# Substitutions in an antibody Fv against a Bacillales acyl carrier protein

The target, acyl carrier protein from Bacillales: MSVKKQVCVLLSDQGCGVLPVDEIGEDMGLFEIGFDSLRYMEFIVLLEEHYGIQWPDDALEISSATKVKDMIGVLEGCL

The starting Fv, numbered sequentially along each chain: VH: EVQLVQSGAEVKKPGSSVKVSCKASGYTSTSYVMHWVRQAPGQGLEWIGYISFSSGSTKYAQKFQGRVTLTSDKSTSTAYMELSSLRSEDTAVYYCARENTLYTPLDVWGQGTTVTVSS VL: DIQMTQSPSSLSASVGDRVTITCRASEHVIIFVSWYQQKPGKVPKLLIYNADILEEGVPSRFSGSGSGTDFTLTISSLQPEDVATYYCQHNLKPQWTFGQGTRLEIK

In silico complex, binder last:
Amino acid sequence: MSVKKQVCVLLSDQGCGVLPVDEIGEDMGLFEIGFDSLRYMEFIVLLEEHYGIQWPDDALEISSATKVKDMIGVLEGCL
Amino acid sequence: EVQLVQSGAEVKKPGSSVKVSCKASGYTSTSYVMHWVRQAPGQGLEWIGYISFSSGSTKYAQKFQGRVTLTSDKSTSTAYMELSSLRSEDTAVYYCARENTLYTPLDVWGQGTTVTVSS
Amino acid sequence: DIQMTQSPSSLSASVGDRVTITCRASEHVIIFVSWYQQKPGKVPKLLIYNADILEEGVPSRFSGSGSGTDFTLTISSLQPEDVATYYCQHNLKPQWTFGQGTRLEIK
């Protein structure tokens, strides 16, 4: 299973999010898939616990420009 | 080609400590995690903890917190498990096992180190 | 802690039988369950990870399924060399707990 697929599972209703995994695309915004700052922090904590990593400080905030593919990229940089 | 080779069997008295080594070979990435798992005679697998080679970060099972110390030496690709205040119920085979964090948990296992705790 | 409970604790089956072993997590573990085989006197061997992905070199008669709390290991046609104890493990987050094991015998 690719890092991309794992991120989408964690962003889905199986993980920290509200949409089924098959409704989550790389080009979708985090707000578009139903995230807010609280869900984002839960996602970060889950990633840190699952992968044994430290999420970068400069990636702790989200905006309307933040997309699923950005999360994939940050995680790939930590692994 | 990736191999984990552990130190030899140990016989210890109650109250003493044991330090088991696990040397990795054929492995070039520093972005892996080494787990320690034990198996008492006739019993199942019990997770002890892990250490990240990249960061040195550790996590321990609550049962072993305060008695176990995991360390590593990147220059020799060797991980160590030290268990203190040994009791007879610590008699087990102790395994190291590698986690490939990208794809597979615990895909490579060491041969095991038998630790016997007896009077 | 997330507890993993396997069922059954032991079973006996004939060569060619379909064998099913289940594992139940006390909390939702998404898909992060692995299955290990340990033959008598041998070290554990990874069979399945992420609930349903077969490890390289593992025979295709082994399969996994499940998500959330209920997971299954299936052997489609039991072979004599499959005599072993099978363990599930979650790897969602520390602590990485194992199920208690399922001992599989022929006949």

All structures and binding changes here are computational predictions, not experimental observations.

## Light-chain Pro94Gly

Pro94, in CDR-L3, rests against the target's Glu49. Replacing it with glycine is predicted to be strongly damaging, and the mutant has no reliable placement on the target. Glycine removes both the ring's contact surface and its restraint on the backbone, which may loosen the loop.

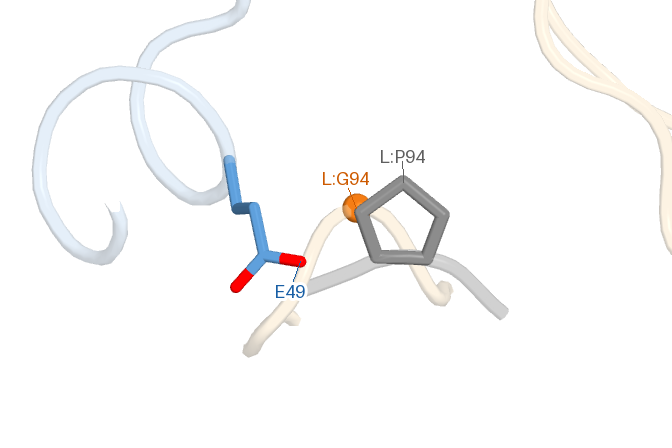
Light-chain Pro94Gly overlaid on the earlier pose beside target Glu49, with the old side chain gray, the new one orange and target residues blue. In every panel, a dashed line is a polar contact in that particular model; only those that persist from model to model count as bonds in the text.

## Light-chain Ile30Phe, Phe32Lys and Leu92Phe

In CDR-L1, Ile30 touches the target's Gln14, and Phe32 lies against Leu10 and His50. Leu92, in CDR-L3, contacts target Leu46 and makes a backbone hydrogen bond to His50. The combination is predicted to be severely damaging. No dependable pose emerges. Putting a charged lysine against a leucine is a plausible cause, though the substitutions are not separated.

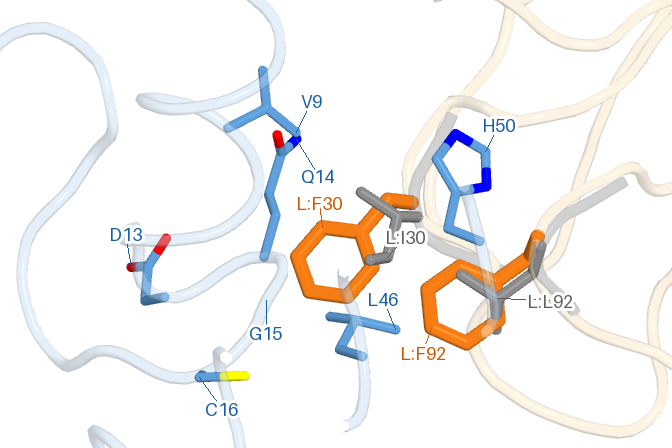
Light-chain Leu92Phe and Ile30Phe overlaid on the earlier pose, near target Val9, Gln14, Leu46 and His50.

## Heavy-chain Ser57Asn and Leu106Ile, light-chain Ile30Leu

Neither Ser57 in CDR-H2 nor Leu106 in CDR-H3 keeps steady contact with the target, while Ile30 meets its Gln14. Modest as the changes look, the mutant is predicted to be damaging. Its pose is uncertain, so contacts cannot identify the cause.

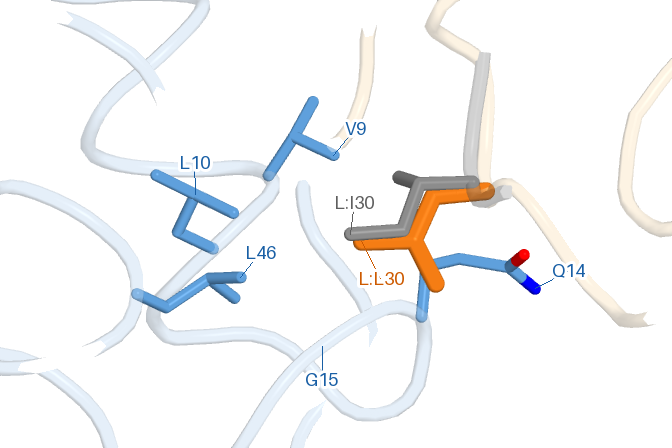
Light-chain Ile30Leu with target Val9, Leu10 and Gln14.

## Light-chain Trp96His

Trp96 of CDR-L3 only grazes the target's Glu49 and His50. Histidine here is predicted to be highly damaging, leaving no trustworthy pose. So little contact hardly explains the loss. Tryptophans at this position often sit between the antibody's chains, and the large ring may support the binding loops.

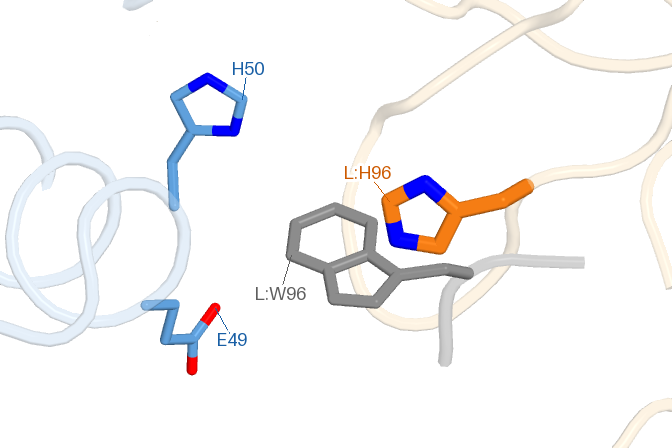
Light-chain Trp96His with target Glu49 and His50.

## Light-chain Asn91Ser and Lys93Arg

Asn91 hydrogen-bonds through its backbone to the target's His50, and Lys93 leans on Glu49. Together, the substitutions are predicted to be strongly damaging. The complex cannot be modelled with confidence. Arginine preserves the charge and serine the backbone, so side-chain shape may matter at either position.

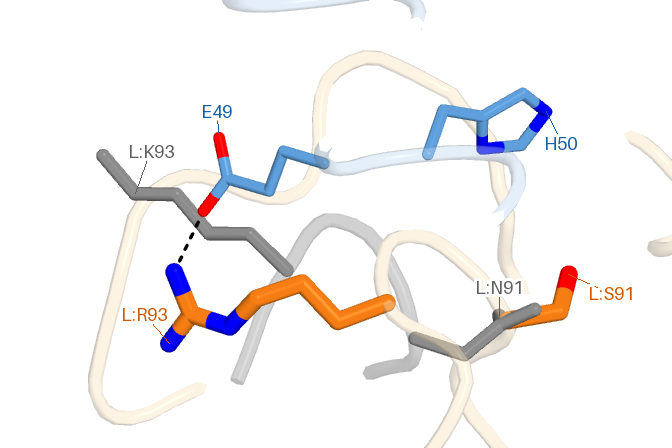
Light-chain Lys93Arg and Asn91Ser with target Glu49 and His50.

## Light-chain Ile30Gln

Glutamine replaces the isoleucine that touches the target's Gln14. The change is predicted to be severely damaging, with no settled pose. Although that partner is polar, the hydrophobic Val9 and Leu10 are nearby, and the site probably prefers a nonpolar side chain. The starting design remains the incumbent.

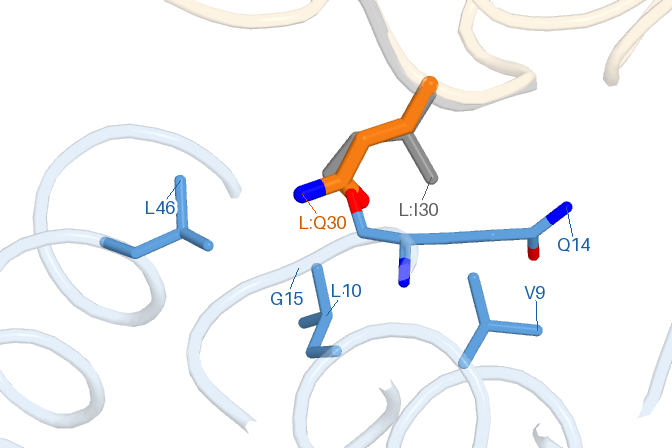
Light-chain Ile30Gln overlaid on the earlier pose, near target Val9, Leu10 and Gln14.

## Light-chain Ile53Asp

Ile53, in CDR-L2, sits against the target's Met1. Aspartate is predicted to be advantageous, and this mutant becomes the incumbent.

Asp53 forms a salt bridge with target Lys5, as does the neighboring light-chain Asp52. Heavy-chain Tyr103 picks up Met1, which light-chain Ile31 releases. Pairing charges with the lysine seems worth more than the old hydrophobic contact.

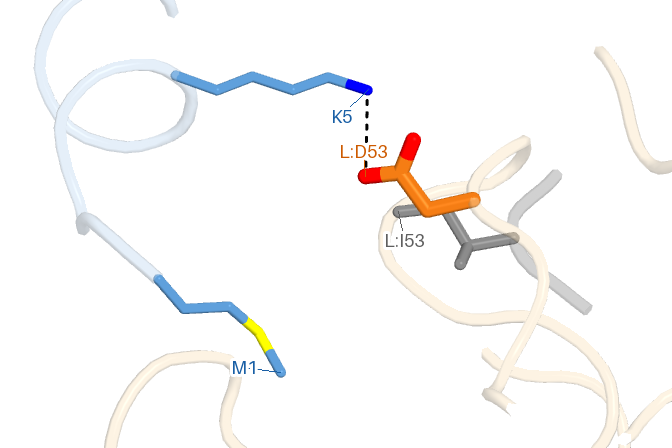
Light-chain Ile53Asp with target Met1 and Lys5.

## Light-chain Asn91Ala

Asn91, whose backbone bonds to the target's His50, is now changed alone. The mutant is predicted to be highly damaging and has no reliable pose. Alanine could make the same backbone bond, so the asparagine side chain may be what holds the loop in position.

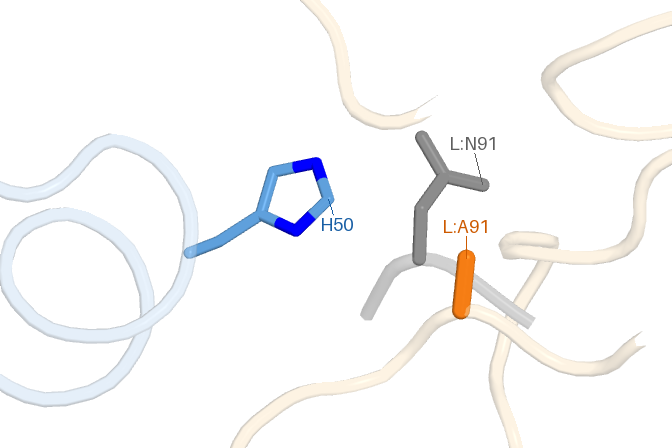
Light-chain Asn91Ala with target His50.

## Light-chain Leu92Tyr and Lys93Asn

Leu92 makes a backbone hydrogen bond to the target's His50, and Lys93 touches Glu49. This pair is predicted to be strongly damaging.

Tyr92 keeps the bond and reaches Leu46 and Glu49, Asn93 still meets Glu49, and light-chain Pro94 gains target Tyr51 and Gly52. However, light-chain Asn91 loses its bond to His50. That loss, or the removal of a positive charge beside Glu49, may outweigh the added contact.

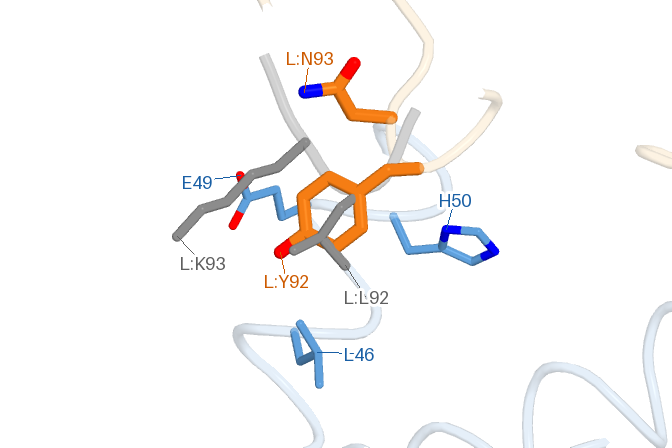
Light-chain Leu92Tyr and Lys93Asn with target Leu46, Glu49 and His50.

## Heavy-chain Thr104Ile, light-chain Ile31Val and Asn91Gln

In the incumbent, Thr104 of CDR-H3 hydrogen-bonds to the target's His50 and lies against it and Tyr51. Ile31 covers Val9, and Asn91's backbone bonds to His50. The mutant is predicted to be severely damaging. No convincing pose is found. Asn91's sensitivity makes it a suspect, but the other substitutions could contribute.

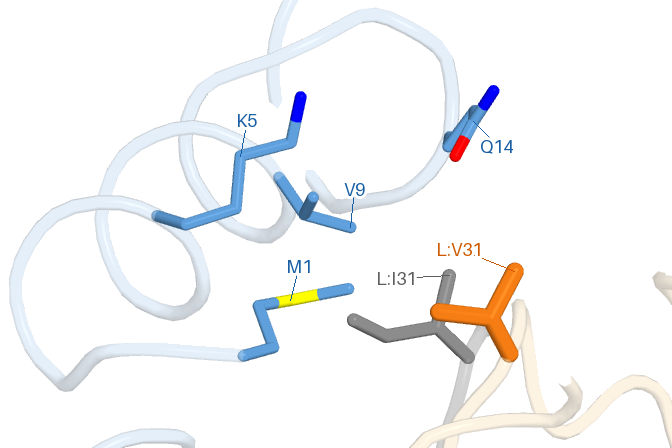
Light-chain Ile31Val with target Met1, Lys5, Val9 and Gln14.

## Light-chain Asp52Tyr

Asp52 forms a salt bridge with the target's Lys5. Tyrosine in its place is predicted to be damaging.

Tyr52 finds no steady partner, and Asp53 also leaves Lys5, bonding instead to the backbone of Met1. That methionine trades heavy-chain Tyr103 for light-chain Ile31. The aspartates appear to hold the lysine cooperatively.

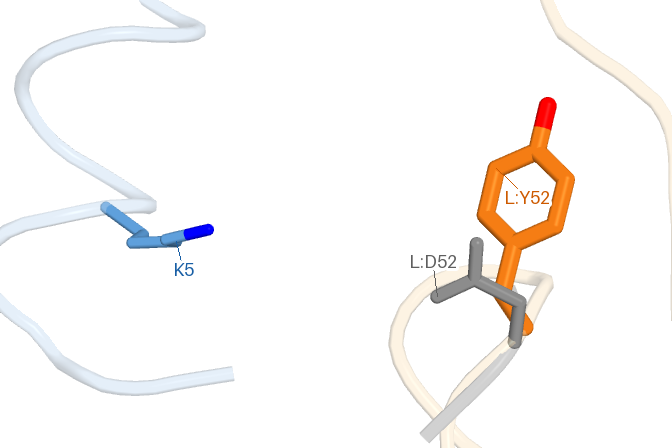
Light-chain Asp52Tyr with target Lys5.

## Heavy-chain Thr101Arg

Thr101, in CDR-H3, touches the target's C-terminal Leu79. Arginine is predicted to be advantageous and joins Asp53 in the new incumbent.

Arg101 keeps Leu79, lies along target Tyr51 and hydrogen-bonds to that residue's backbone. Heavy-chain Tyr103 and light-chain Asn50 also gain bonds to target Ser2, and Asp53 nestles against Lys5. Arginine's reach probably helps, with its aliphatic stem providing packing and its tip a hydrogen bond donor.

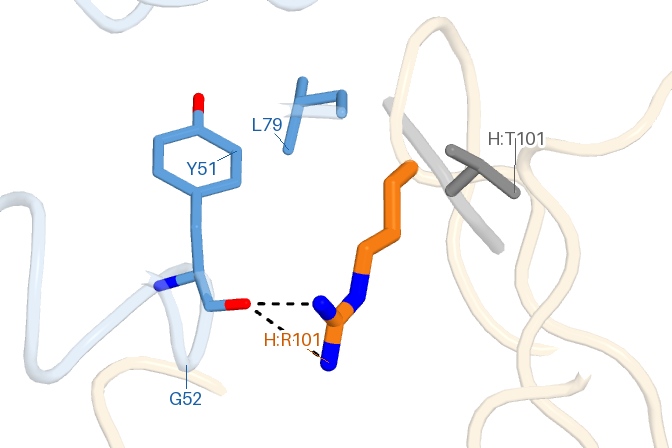
Heavy-chain Thr101Arg with target Tyr51, Gly52 and Leu79.

## Heavy-chain Val33Phe, Leu102Tyr and Thr104Leu

Val33 in CDR-H1 has no steady target contact, nor does Thr104 in this incumbent. Leu102 touches the target's Leu79 and pairs backbone to backbone with Ser2 and Val3. The combination is predicted to be advantageous, and all three substitutions carry forward.

Phe33 reaches target Gly52, and Leu104 settles against His50 and Tyr51. Tyr102 spreads over Met1, Ser2, Val3 and Leu79, with backbone bonds to Gln6 and Tyr51. Heavy-chain Tyr103 gains contact with Gln6 but loses its Ser2 bond, and light-chain Asn50 loses bonds to both. Larger side chains seem to fill the interface better, though none can be credited alone.

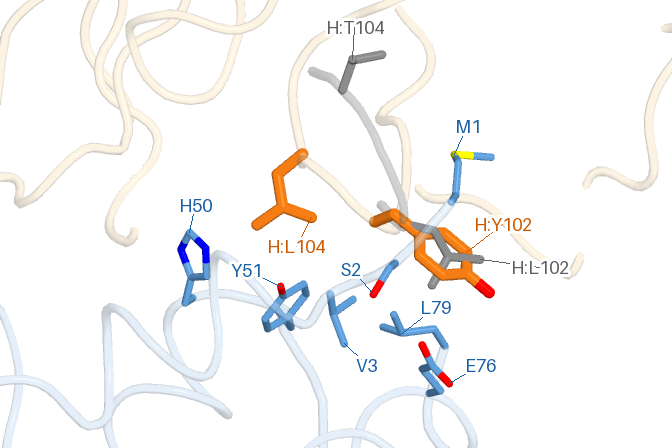
Heavy-chain Leu102Tyr and Thr104Leu with target Met1, Ser2, Val3, His50, Tyr51 and Leu79.

## Heavy-chain Ser52Asn, light-chain Ile30Leu

Ser52, in CDR-H2, has no steady target partner, while Ile30 now contacts the target's Val9 and Gln14. This mutant is predicted to be advantageous and takes over as the incumbent.

Asn52 likewise makes no lasting contact, but Leu30 adds target Leu10. Heavy-chain Ser31 bonds to the backbone of Leu79. Target Gln6 gains bonds from light-chain Asn50 and the heavy-chain Tyr103 backbone, though Tyr103's packing there and Tyr102's backbone bonds go. Leucine may fit the hydrophobic patch better, but it is never tested alone and also appeared in an earlier damaging combination.

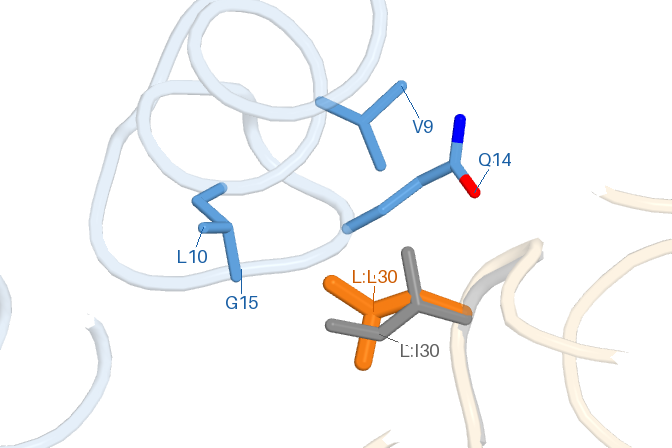
Light-chain Ile30Leu with target Val9, Leu10, Gln14 and Gly15.

## Heavy-chain Asn100Pro and Tyr103His

Asn100 just brushes the target's Met1, while Tyr103 rests on it and makes a backbone bond to Gln6. The pair is predicted to be highly damaging.

Pro100 has no steady contact, and His103 only skims Gln6. Heavy-chain Ser31 and Arg101 lose their hydrogen bonds, and Tyr102 leaves target Ser2. Proline may distort CDR-H3, or the smaller ring may cover Met1 poorly.

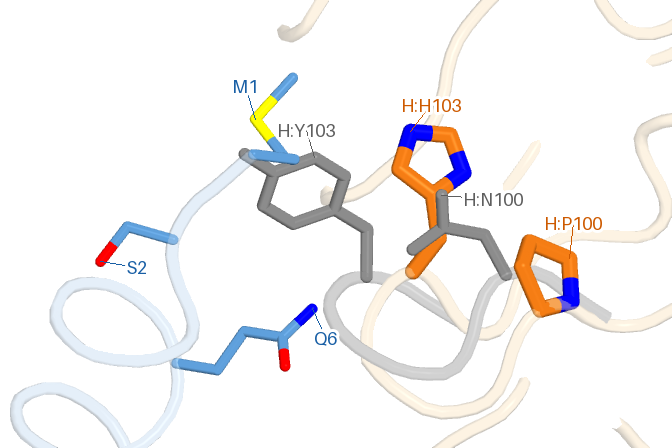
Heavy-chain Tyr103His and Asn100Pro with target Met1, Ser2 and Gln6.

## Heavy-chain Tyr102Trp, light-chain Asp53Ala

Tyr102 spans the target's Met1, Ser2, Val3 and Leu79, and Asp53 pairs with Lys5. Changing both is predicted to be damaging.

Trp102 keeps Val3, reaches Glu76 and makes a backbone bond to Gln6, but gives up the other contacts. Ala53 engages nothing steadily. Hydrogen bonds from heavy-chain Ser31 and Tyr103 and light-chain Asn50 also disappear. The lost salt bridge and the bulkier ring could each be responsible.

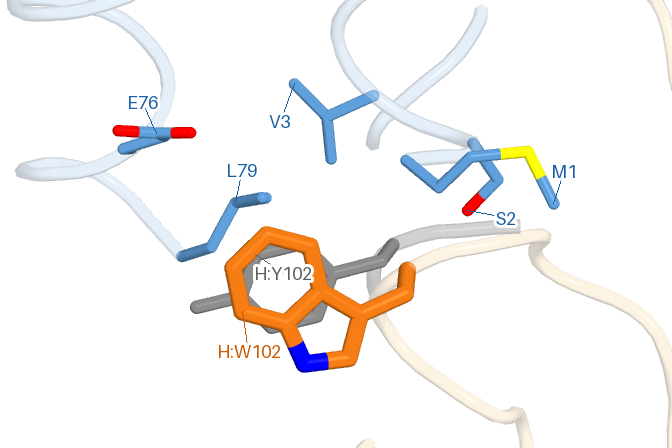
Heavy-chain Tyr102Trp with target Met1, Ser2, Val3, Glu76 and Leu79.

## Light-chain Leu92Phe

Leu92 engages the target's His50 through its backbone. Phenylalanine is predicted to be tolerated, with no clear gain, so the incumbent keeps leucine. Phe92 preserves the bond and adds contact with target Leu46. The backbone interaction may matter more here than extra packing.

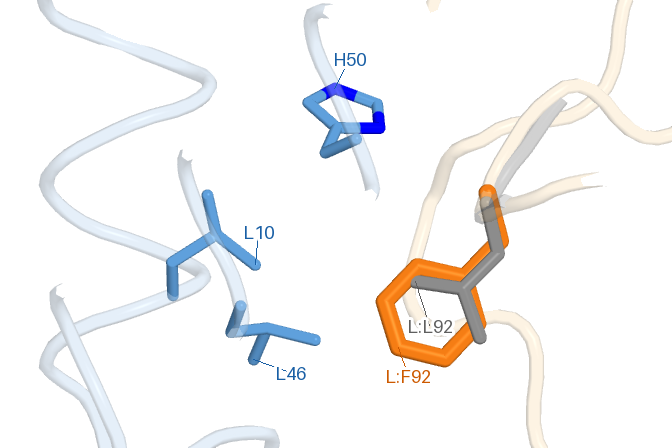
Light-chain Leu92Phe with target Leu10, Leu46 and His50.

## Light-chain Ile31Tyr and Leu92Tyr

Ile31 lies against the target's Lys5 and Val9, and Leu92 has its backbone bond to His50. The double tyrosine mutant is predicted to be strongly damaging.

Tyr31 retains only Val9, while Tyr92 keeps the bond and touches Leu46. Heavy-chain Ser31 and Arg101 lose their hydrogen bonds, and Tyr102 leaves target Met1. Since phenylalanine fits at 92, crowding at 31 is plausible, but Tyr92's hydroxyl could also be at fault.

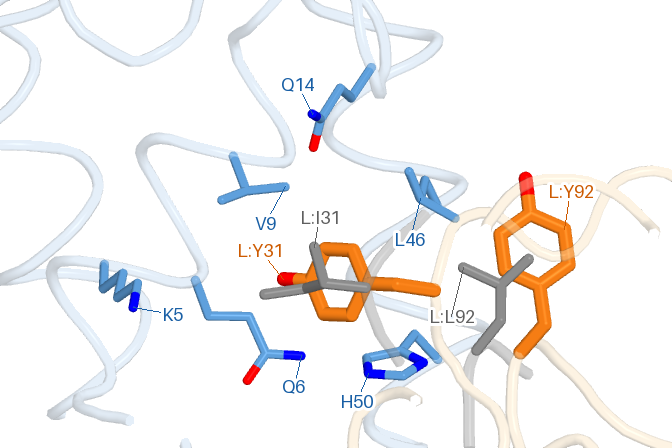
Light-chain Ile31Tyr and Leu92Tyr with target Lys5, Val9, Leu46 and His50.

## The resulting design

The best design carries heavy-chain Val33Phe, Ser52Asn, Thr101Arg, Leu102Tyr and Thr104Leu, plus light-chain Ile30Leu and Ile53Asp. It is predicted to bind far better than the start, with a confidently modelled interface.

Its sequence: VH: EVQLVQSGAEVKKPGSSVKVSCKASGYTSTSYFMHWVRQAPGQGLEWIGYINFSSGSTKYAQKFQGRVTLTSDKSTSTAYMELSSLRSEDTAVYYCARENRYYLPLDVWGQGTTVTVSS VL: DIQMTQSPSSLSASVGDRVTITCRASEHVLIFVSWYQQKPGKVPKLLIYNADDLEEGVPSRFSGSGSGTDFTLTISSLQPEDVATYYCQHNLKPQWTFGQGTRLEIK

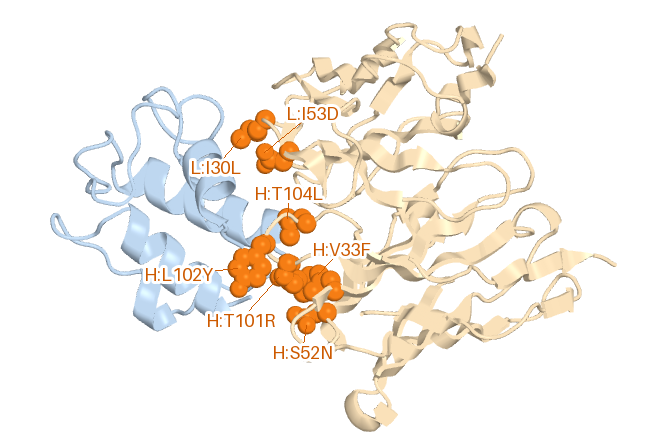
The final complex, with the target pale blue, the binder pale orange and side chains that differ from the start as orange spheres.

## What this target wants from a binder

On the light chain, the predictions favor aspartates at 52 and 53 facing the target's Lys5, and hydrophobic Leu30, Ile31 and Phe32 over its Val9 and Leu10. They also favor an intact CDR-L3, with backbone bonds from 91 and 92 to target His50, Lys93 beside Glu49, and Asn91, Pro94 and Trp96 retained. Position 92 accepts leucine or phenylalanine.

On the heavy chain, they favor arginine at 101 to reach the backbone of target Tyr51. The preferred design also has tyrosines at 102 and 103 over the target's N-terminus, leucine at 104 against His50 and Tyr51, and phenylalanine at 33 by Gly52, although these were never tested individually.

The predictions argue against glutamine at light-chain 30, removing the charges that face Lys5, and shrinking light-chain 91, 94 or 96. Extra contact does not guarantee better predicted binding, particularly when existing hydrogen bonds are lost.